# Shaping a nanobody against UreG

The starting design is a 114-residue nanobody modelled against the urease accessory protein UreG from Ligilactobacillus, with its CDR loops lying across a helical stretch of the target. All structures and binding effects here come from computer prediction, with none measured in a laboratory.

Target sequence: MTKTKTLTLGICGPKDVGKTLLIKRVTEILAHRYTIATLTNGVFTVEKINYVPPTTLEDMDLVDELNLLHLSGKIDLILVERPELQPAKIKTDAVIYLLDASTKSPRLPNLRGLILLNKIDLATYHRIDLATLQAQVAADQDQAEVLLTDLKDNQGLQNIVCWIEKNLENL

Starting nanobody: QVQLVESGGGLVQAEGSLRLSCLVSGDGLFKVLLGWYRQAPGKQREFVARINSGGKTTYADSVRGRFTISKDNSKKTLYLQMGSLQPEDTAVYYCRLGVLGLYWGQGTQVTVSS

This is the structural model for those sequences.
Amino acid sequence: MTKTKTLTLGICGPKDVGKTLLIKRVTEILAHRYTIATLTNGVFTVEKINYVPPTTLEDMDLVDELNLLHLSGKIDLILVERPELQPAKIKTDAVIYLLDASTKSPRLPNLRGLILLNKIDLATYHRIDLATLQAQVAADQDQAEVLLTDLKDNQGLQNIVCWIEKNLENL
Amino acid sequence: QVQLVESGGGLVQAEGSLRLSCLVSGDGLFKVLLGWYRQAPGKQREFVARINSGGKTTYADSVRGRFTISKDNSKKTLYLQMGSLQPEDTAVYYCRLGVLGLYWGQGTQVTVSS
């Protein structure tokens, strides 16, 4: 069996921070070049593959399906939407962690991936010093980049897409 | 290359039994989610049963208690033991890897006469 390497990214963060919107935007841009699978609430979606009506998968069923996607050689990118900082039972290559820049941010442990300070339009309205916030978040990170974004207006989106493409090329 | 080959279908009288087999070829593919689906003429394909790598089974309500899914890792073969068959079970039965339709077999016809 010939395998193509698959990049698996966790799309993580609190409720309503923009995870679903990020997945939509990334898919809109990259799906014409790459086959993308998305896992949300235990349901996989793949635009280019016919499937039987969705079944919510849990535990080992979910892990088995992820393994099949990797072994198939047919999937380039898997986006896993999760609320926690790191998915507990799902091995990811990196995480894109989203925070709301307009609210008080928790301290994050060292991450492999990206940290997005989203909703900078709202943060600016509340007079938050974005440069100081960005520097504070970045100080805790050895590797992760910290980006300022407003995903509703696609601000910062090109940087996220370029980062994803770089990781796809480095597989 | 991945291949799924179903066998064991046929004609059976109501209340009868059949055992379907599916040979799965391909390295590592027998250690994923495996399942049976069926399609009656003029209907959409429907889920019948699945078994995961840990041996946990899940069944459609319409077959629970009558059908048993199992597998033999050494033979790379997935089974569906069908008992108490009724005319409503008449369909082409397919084995499949996963739930996304990436791989499925050619199907085997099961016909249950009254």
């Amino acid at each position: 069996m010939t395998k193509t390497k698959t990049l698996t990214l966790g799309i993580c963060g609190p409720k309503d921070v923009g995870k679903t919107l990020l997945i939509k935007r990334v898919t809109e841009i990259l799906a014409h070049r790459y086959t993308i699978a998305t896992l949300t609430n235990g349901v996989f979606t793949v635009e280019k593959i016919n499937y039987v009506p969705p079944t919510t998968l849990e535990d080992m069923d979910l892990v088995d399906e992820l393994n099949l996607l990797h072994l198939s050689g047919k999937i380039d990118l898997i986006l896993v939407e999760r609320p926690e900082l790191q998915p507990a039972k799902i091995k990811t290559d990196a995480v894109i962690y989203l925070l709301d820049a307009s609210t008080k941010s928790p301290r994050l442990p060292n991450l492999r991936g990206l940290i997005l300070l989203n909703k900078i339009d709202l943060a600016t309205y509340h007079r938050i010093d974005l440069a100081t916030l960005q520097a504070q978040v970045a100080a805790d990170q050895d590797q992760a980049e910290v980006l300022l974004t407003d995903l509703k207006d696609n601000q910062g989106l090109q940087n996220i897409v370029c980062w994803i493409e770089k990781n796809l090329e480095n597989l | 290359q991945v291949q799924l080959v179903e066998s064991g279908g046929g004609l059976v009288q109501a209340e009868g039994s059949l055992r379907l087999s599916c040979l799965v070829s391909g390295d590592g593919l027998f250690k994923v989610l495996l399942g049976w689906y069926r399609q009656a003429p003029g209907k959409q394909r429907e889920f019948v049963a699945r078994i995961n790598s840990g041996g946990k089974t899940t069944y459609a309500d319409s077959v629970r208690g009558r059908f048993t899914i199992s597998k033999d890792n050494s033979k790379k073969t997935l089974y569906l033991q069908m008992g108490s068959l009724q005319p409503e079970d008449t369909a082409v039965y397919y084995c499949r890897l996963g739930v996304l339709g990436l791989y499925w077999g050619q199907g085997t016809q099961v016909t249950v006469s009254s």

Numbering runs sequentially along each chain, without an antibody scheme. CDR2 meets the target's acidic D61 and D64, CDR1 rests against D61, L68 and L71, and CDR3 stretches from F44 and V46 to S72 and K74. Each candidate carries swaps in the nanobody and is compared with the current lead, initially this design.

## The target's leucine patch

Is predicted binding preserved, improved or reduced following L29→M/G101→L? In CDR1, L29 touches target L71, while G101 in CDR3 has no lasting partner.

Result: Improved, and this candidate becomes the current lead. M29 spans target L68 and L71, L101 meets L69, and binder K31 gains a backbone hydrogen bond to target N67. Covering more of these leucines probably outweighs lost contacts with target I49, K74 and the S72 backbone, though neither swap can be credited alone.

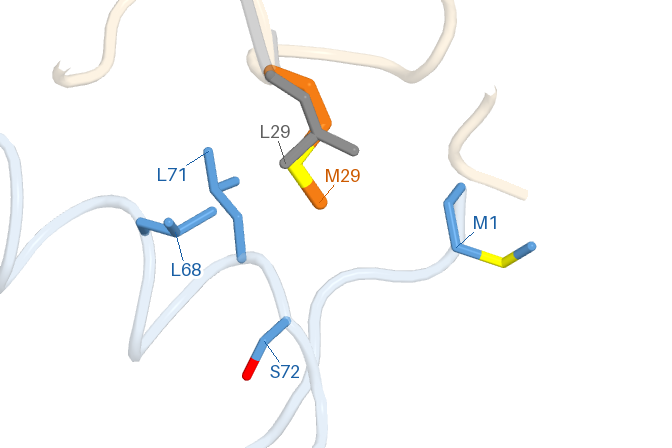
L29→M near target L68, L71 and S72, with the old side chain gray, the new one orange and target residues blue. Each close-up shows one of several predicted models, with close polar atoms joined by dashes; the text goes by what most predictions agree on, which may be fewer bonds.

## CDR2 and target M60 and D61

What happens to predicted affinity when M29→I/N52→R is introduced? M29 covers target L68 and L71; N52, in CDR2, rests on M60 and hydrogen-bonds to D61.

Result: It falls sharply, with no reliable pose. Arginine might seem suited to an acidic surface, but could be too long for asparagine's place.

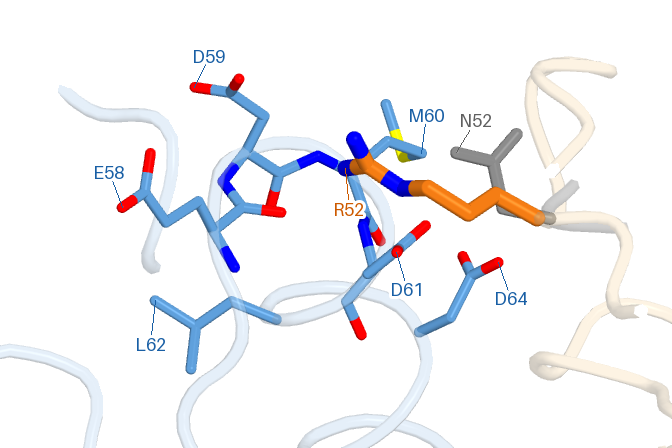
N52→R, overlaid on the earlier design's pose, near target E58, M60, D61 and D64.

Does N52→K/V99→H push modelled affinity up or down? Besides N52's link to target D61, this alters CDR3's V99, which touches L57 and bonds to E65 through its backbone.

Result: Far down, and the model cannot place the binder confidently. Lysine may fit no better than arginine, or histidine may disturb CDR3.

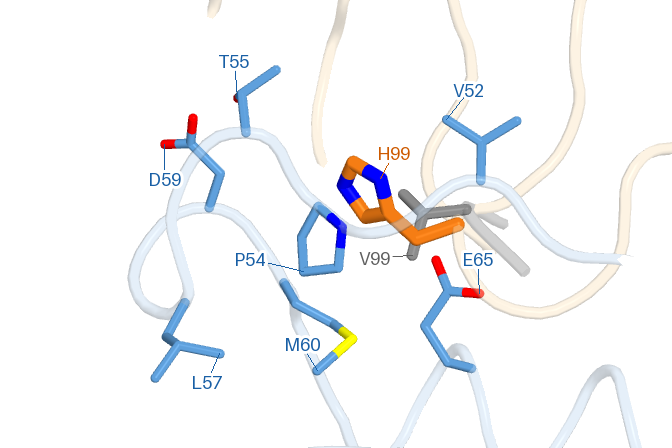
V99→H near target P54, L57 and E65.

Any predicted benefit from G28→F/N52→Y? G28 in CDR1 only grazes target L71, and N52 sits against M60 and D61.

Result: None; the pair is a major liability and leaves the pose uncertain. Both swaps put a ring where a small residue stood, so crowding is plausible.

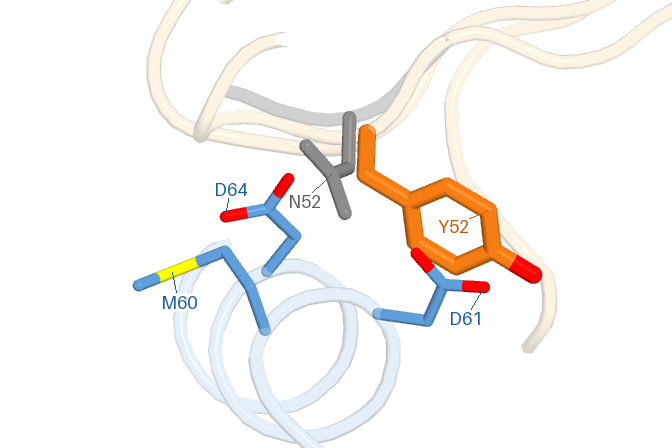
N52→Y, superimposed on the earlier pose, beside target M60, D61 and D64.

Is N52→Y/L102→T expected to increase affinity? N52 bonds to target D61, whereas CDR3's L102 has no regular contact.

Result: No; a large decrease is expected, again without a dependable pose. Since L102 contributes little directly, suspicion falls on tyrosine displacing the compact asparagine.

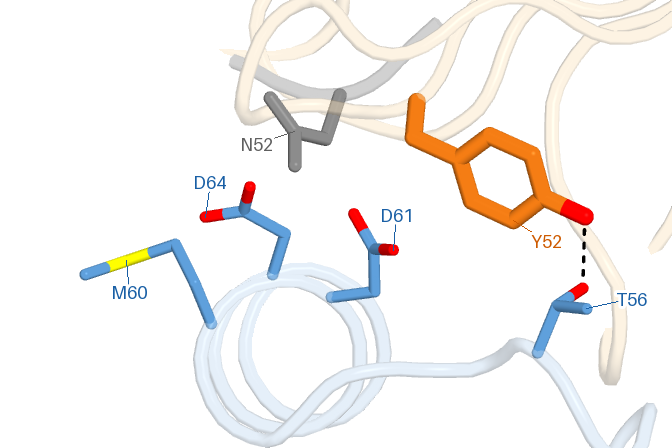
N52→Y near target T56, M60, D61 and D64.

## Along the helix, from D61 to L69

How does modelled binding respond to L33→N/G98→T? CDR1's L33 lies against target L57 and D61, and CDR3's G98 brushes E65 and L68.

Result: It is greatly reduced, and no convincing pose emerges. Asparagine gives up nonpolar surface, while threonine may not fit where glycine approaches the helix.

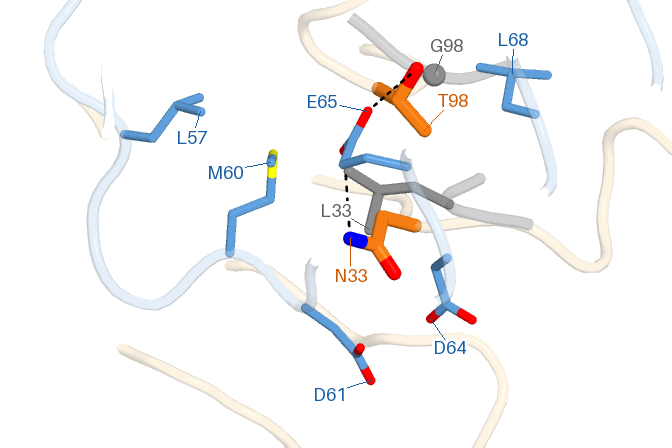
L33→N/G98→T among target L57, D61, D64, E65 and L68.

What becomes of predicted affinity with S53→R/L101→S? CDR2's S53 hydrogen-bonds to target D64 through both backbone and side chain; L101 covers L69.

Result: It drops steeply, and the binder shifts. R53 forms a salt bridge with target D64, and S101 touches L68. Despite other new contacts, binder R50 loses its salt bridge to D61, N52 leaves M60, and K31 releases N67. The new charge pair apparently cannot repay the disrupted network.

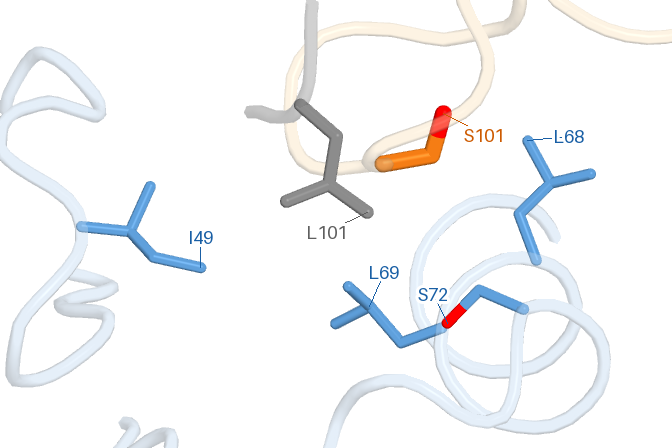
L101→S near target I49, L68, L69 and S72.

Would L33→I/L101→I move computed affinity up or down? These leucines contact target L57 and D61, and target L69, respectively.

Result: Down a long way, with no trustworthy placement. Isoleucine is as greasy as leucine but branches closer to the backbone, so shape may matter at either site.

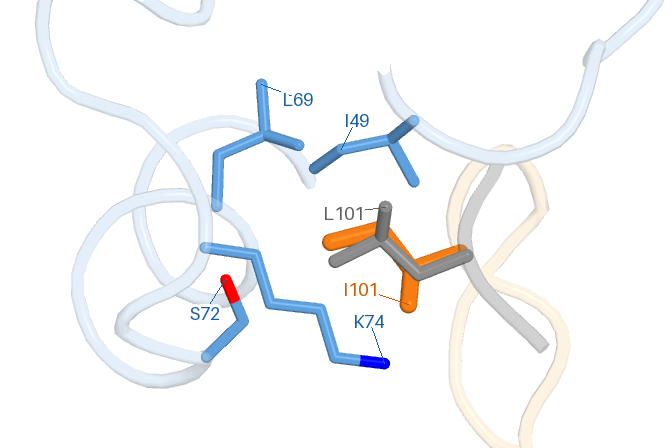
L101→I near target I49, L69, S72 and K74.

Is there a predicted gain from V32→I/V99→Q? CDR1's V32 touches target L68, while V99 meets L57 and E65.

Result: No, it is a liability. I32 keeps target L68, and Q99 keeps the E65 backbone bond while trading L57 for a hydrogen bond to Y51. Other contacts appear, but binder K31 loses N67 and Y103 loses S72. The contacts alone do not clearly explain the decline.

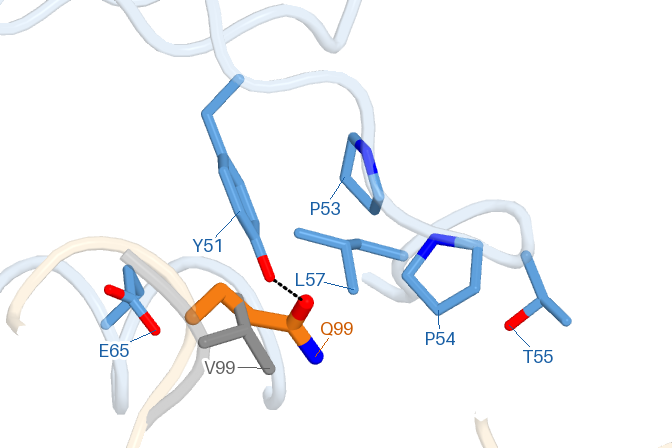
V99→Q near target Y51, P53, L57 and E65.

Should L33→I/S53→T be expected to raise affinity? L33 rests on target L57 and D61, and S53 bonds to D64.

Result: No; a large fall is expected, and the pose is unresolved. Both swaps add branching beside the backbone, which a close fit against the helix may not tolerate.

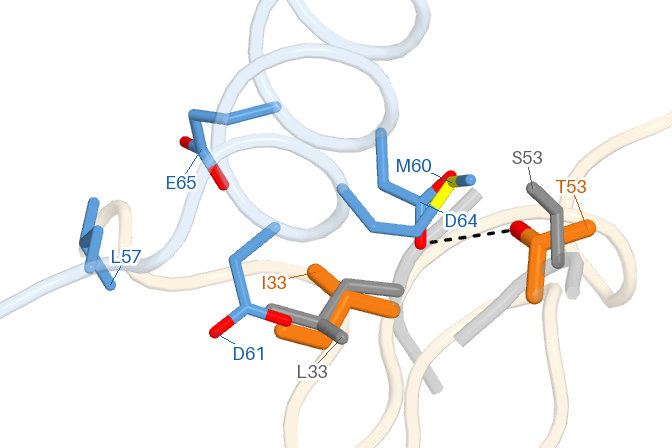
L33→I/S53→T near target L57, D61, D64 and E65.

## CDR3 and the neighbouring acidic surface

Does predicted binding improve, hold or weaken after S53→G/L100→F? S53 holds target D64; CDR3's L100 nestles against F44, V46, E65 and L69, with a backbone bond to E65.

Result: It weakens greatly, with no credible pose. Glycine removes a hydrogen-bonding hydroxyl, and phenylalanine may overfill the space; either could be responsible.

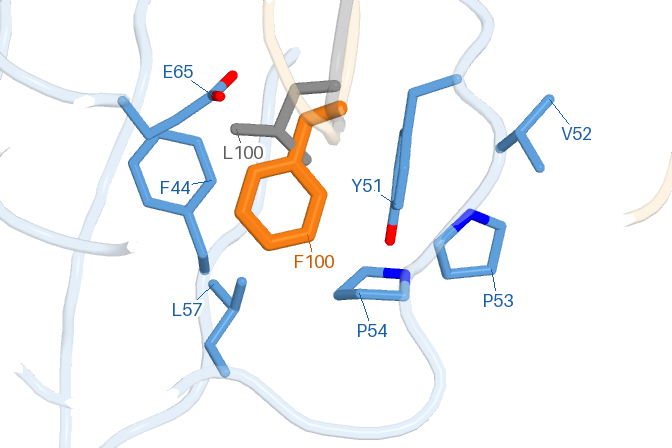
L100→F near target F44, Y51, L57 and E65.

Where does modelled affinity go with V99→I/L102→F? V99 contacts target L57 and E65, while L102 has no consistent partner.

Result: It rises, making this the current lead. I99 retains those partners and reaches target F44, Y51 and P53. Binder F47, R50 and K56 pick up target P54, the T56 backbone and E58, respectively, although binder L97 leaves L68. F102 still finds no stable partner, so fuller nonpolar packing at 99 is the likelier, unproven, cause.

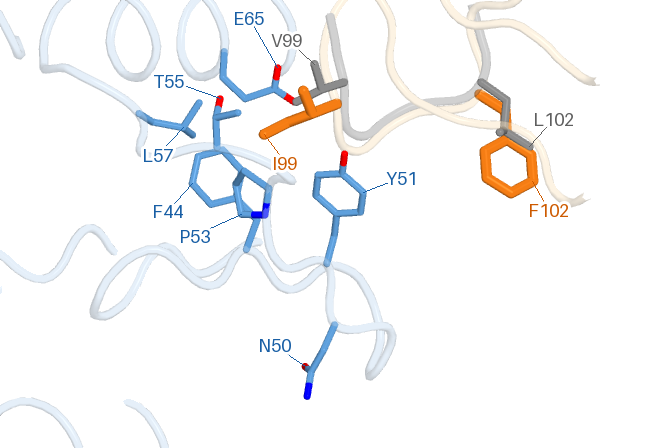
V99→I/L102→F, shown with target F44, Y51, P53, L57 and E65.

Does L33→N alone nudge predicted affinity up or down? In the current lead, L33 lies against target D61.

Result: Down. N33 hydrogen-bonds to target D61 and, through its backbone, to D64, but binder K31 loses N67 and I99 loses F44 and Y51. Leucine's shape seems more useful than the added polar bonds, even beside acidic residues.

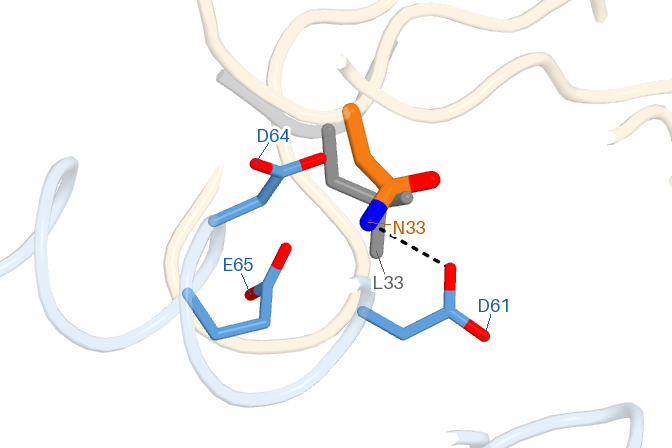
L33→N near target D61, D64 and E65.

Any computed advantage from N52→E/Y103→L? N52 now bonds to target E58 and D61 and touches M60; CDR3's Y103 rests on L68 and S72.

Result: None; it is a severe setback, and the binder cannot be positioned reliably. Glutamate would bring negative charge toward the target's acids, and losing the tyrosine ring may add to the cost.

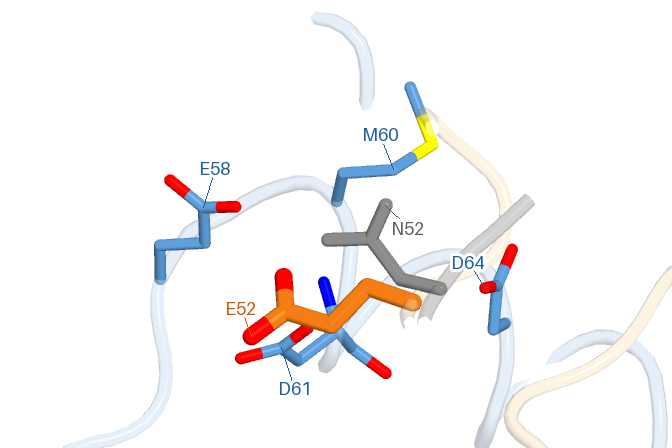
N52→E, placed on the earlier design's pose, near target E58, M60, D61 and D64.

Is L100→T expected to strengthen binding? L100 touches target F44, V46 and L69, and its backbone bonds to E65.

Result: Yes, an increase is expected, and this becomes the current lead. T100 keeps target F44, V46 and the backbone bond, gives up L69, and adds Y51 and a side-chain hydrogen bond to E65. Binder I99 loses F44 and Y51. Threonine probably suits this mixed site by offering both a methyl group and a hydroxyl.

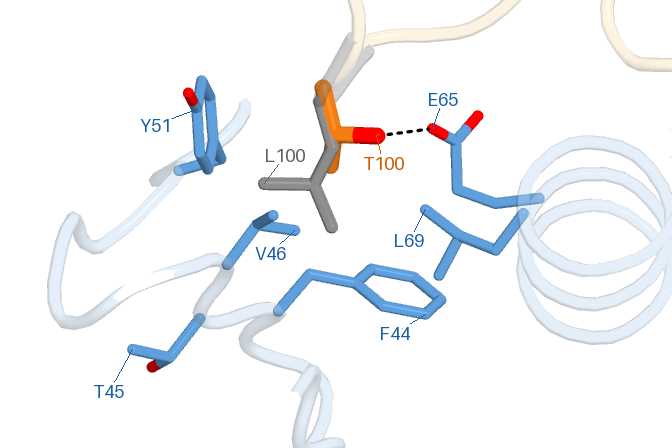
L100→T among target F44, V46, Y51, E65 and L69.

## What the target wants

The best design carries L29→M/V99→I/L100→T/G101→L/L102→F. Its predicted binding is far better than the start's, and its interface is modelled confidently.

Final nanobody: QVQLVESGGGLVQAEGSLRLSCLVSGDGMFKVLLGWYRQAPGKQREFVARINSGGKTTYADSVRGRFTISKDNSKKTLYLQMGSLQPEDTAVYYCRLGITLFYWGQGTQVTVSS

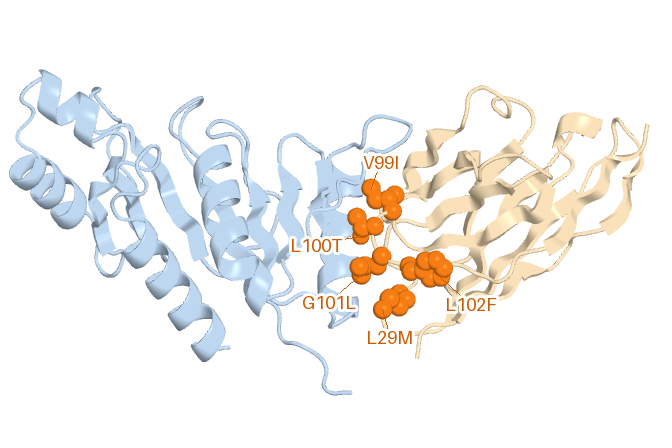
The final complex, with the target pale blue, the binder pale orange and side chains that differ from the start as orange spheres.

The predictions favor nonpolar cover for target L68, L69 and L71, supplied by binder M29, V32, L101 and Y103. On the acidic surface, they favor keeping R50 paired with target D61, K56 with E58, and the small polar N52 and S53 bonded to D61 and D64. Target E65 is held by the backbones of I99 and T100 and by the threonine's hydroxyl.

They disfavor asparagine in place of binder L33. Larger or charged residues at 52, replacements for S53, isoleucine at 33 and phenylalanine at 100 also look risky, although each appears only alongside another swap. Overall, the predictions favor side chains that fit the existing pose over new polar bonds that unsettle their neighbours.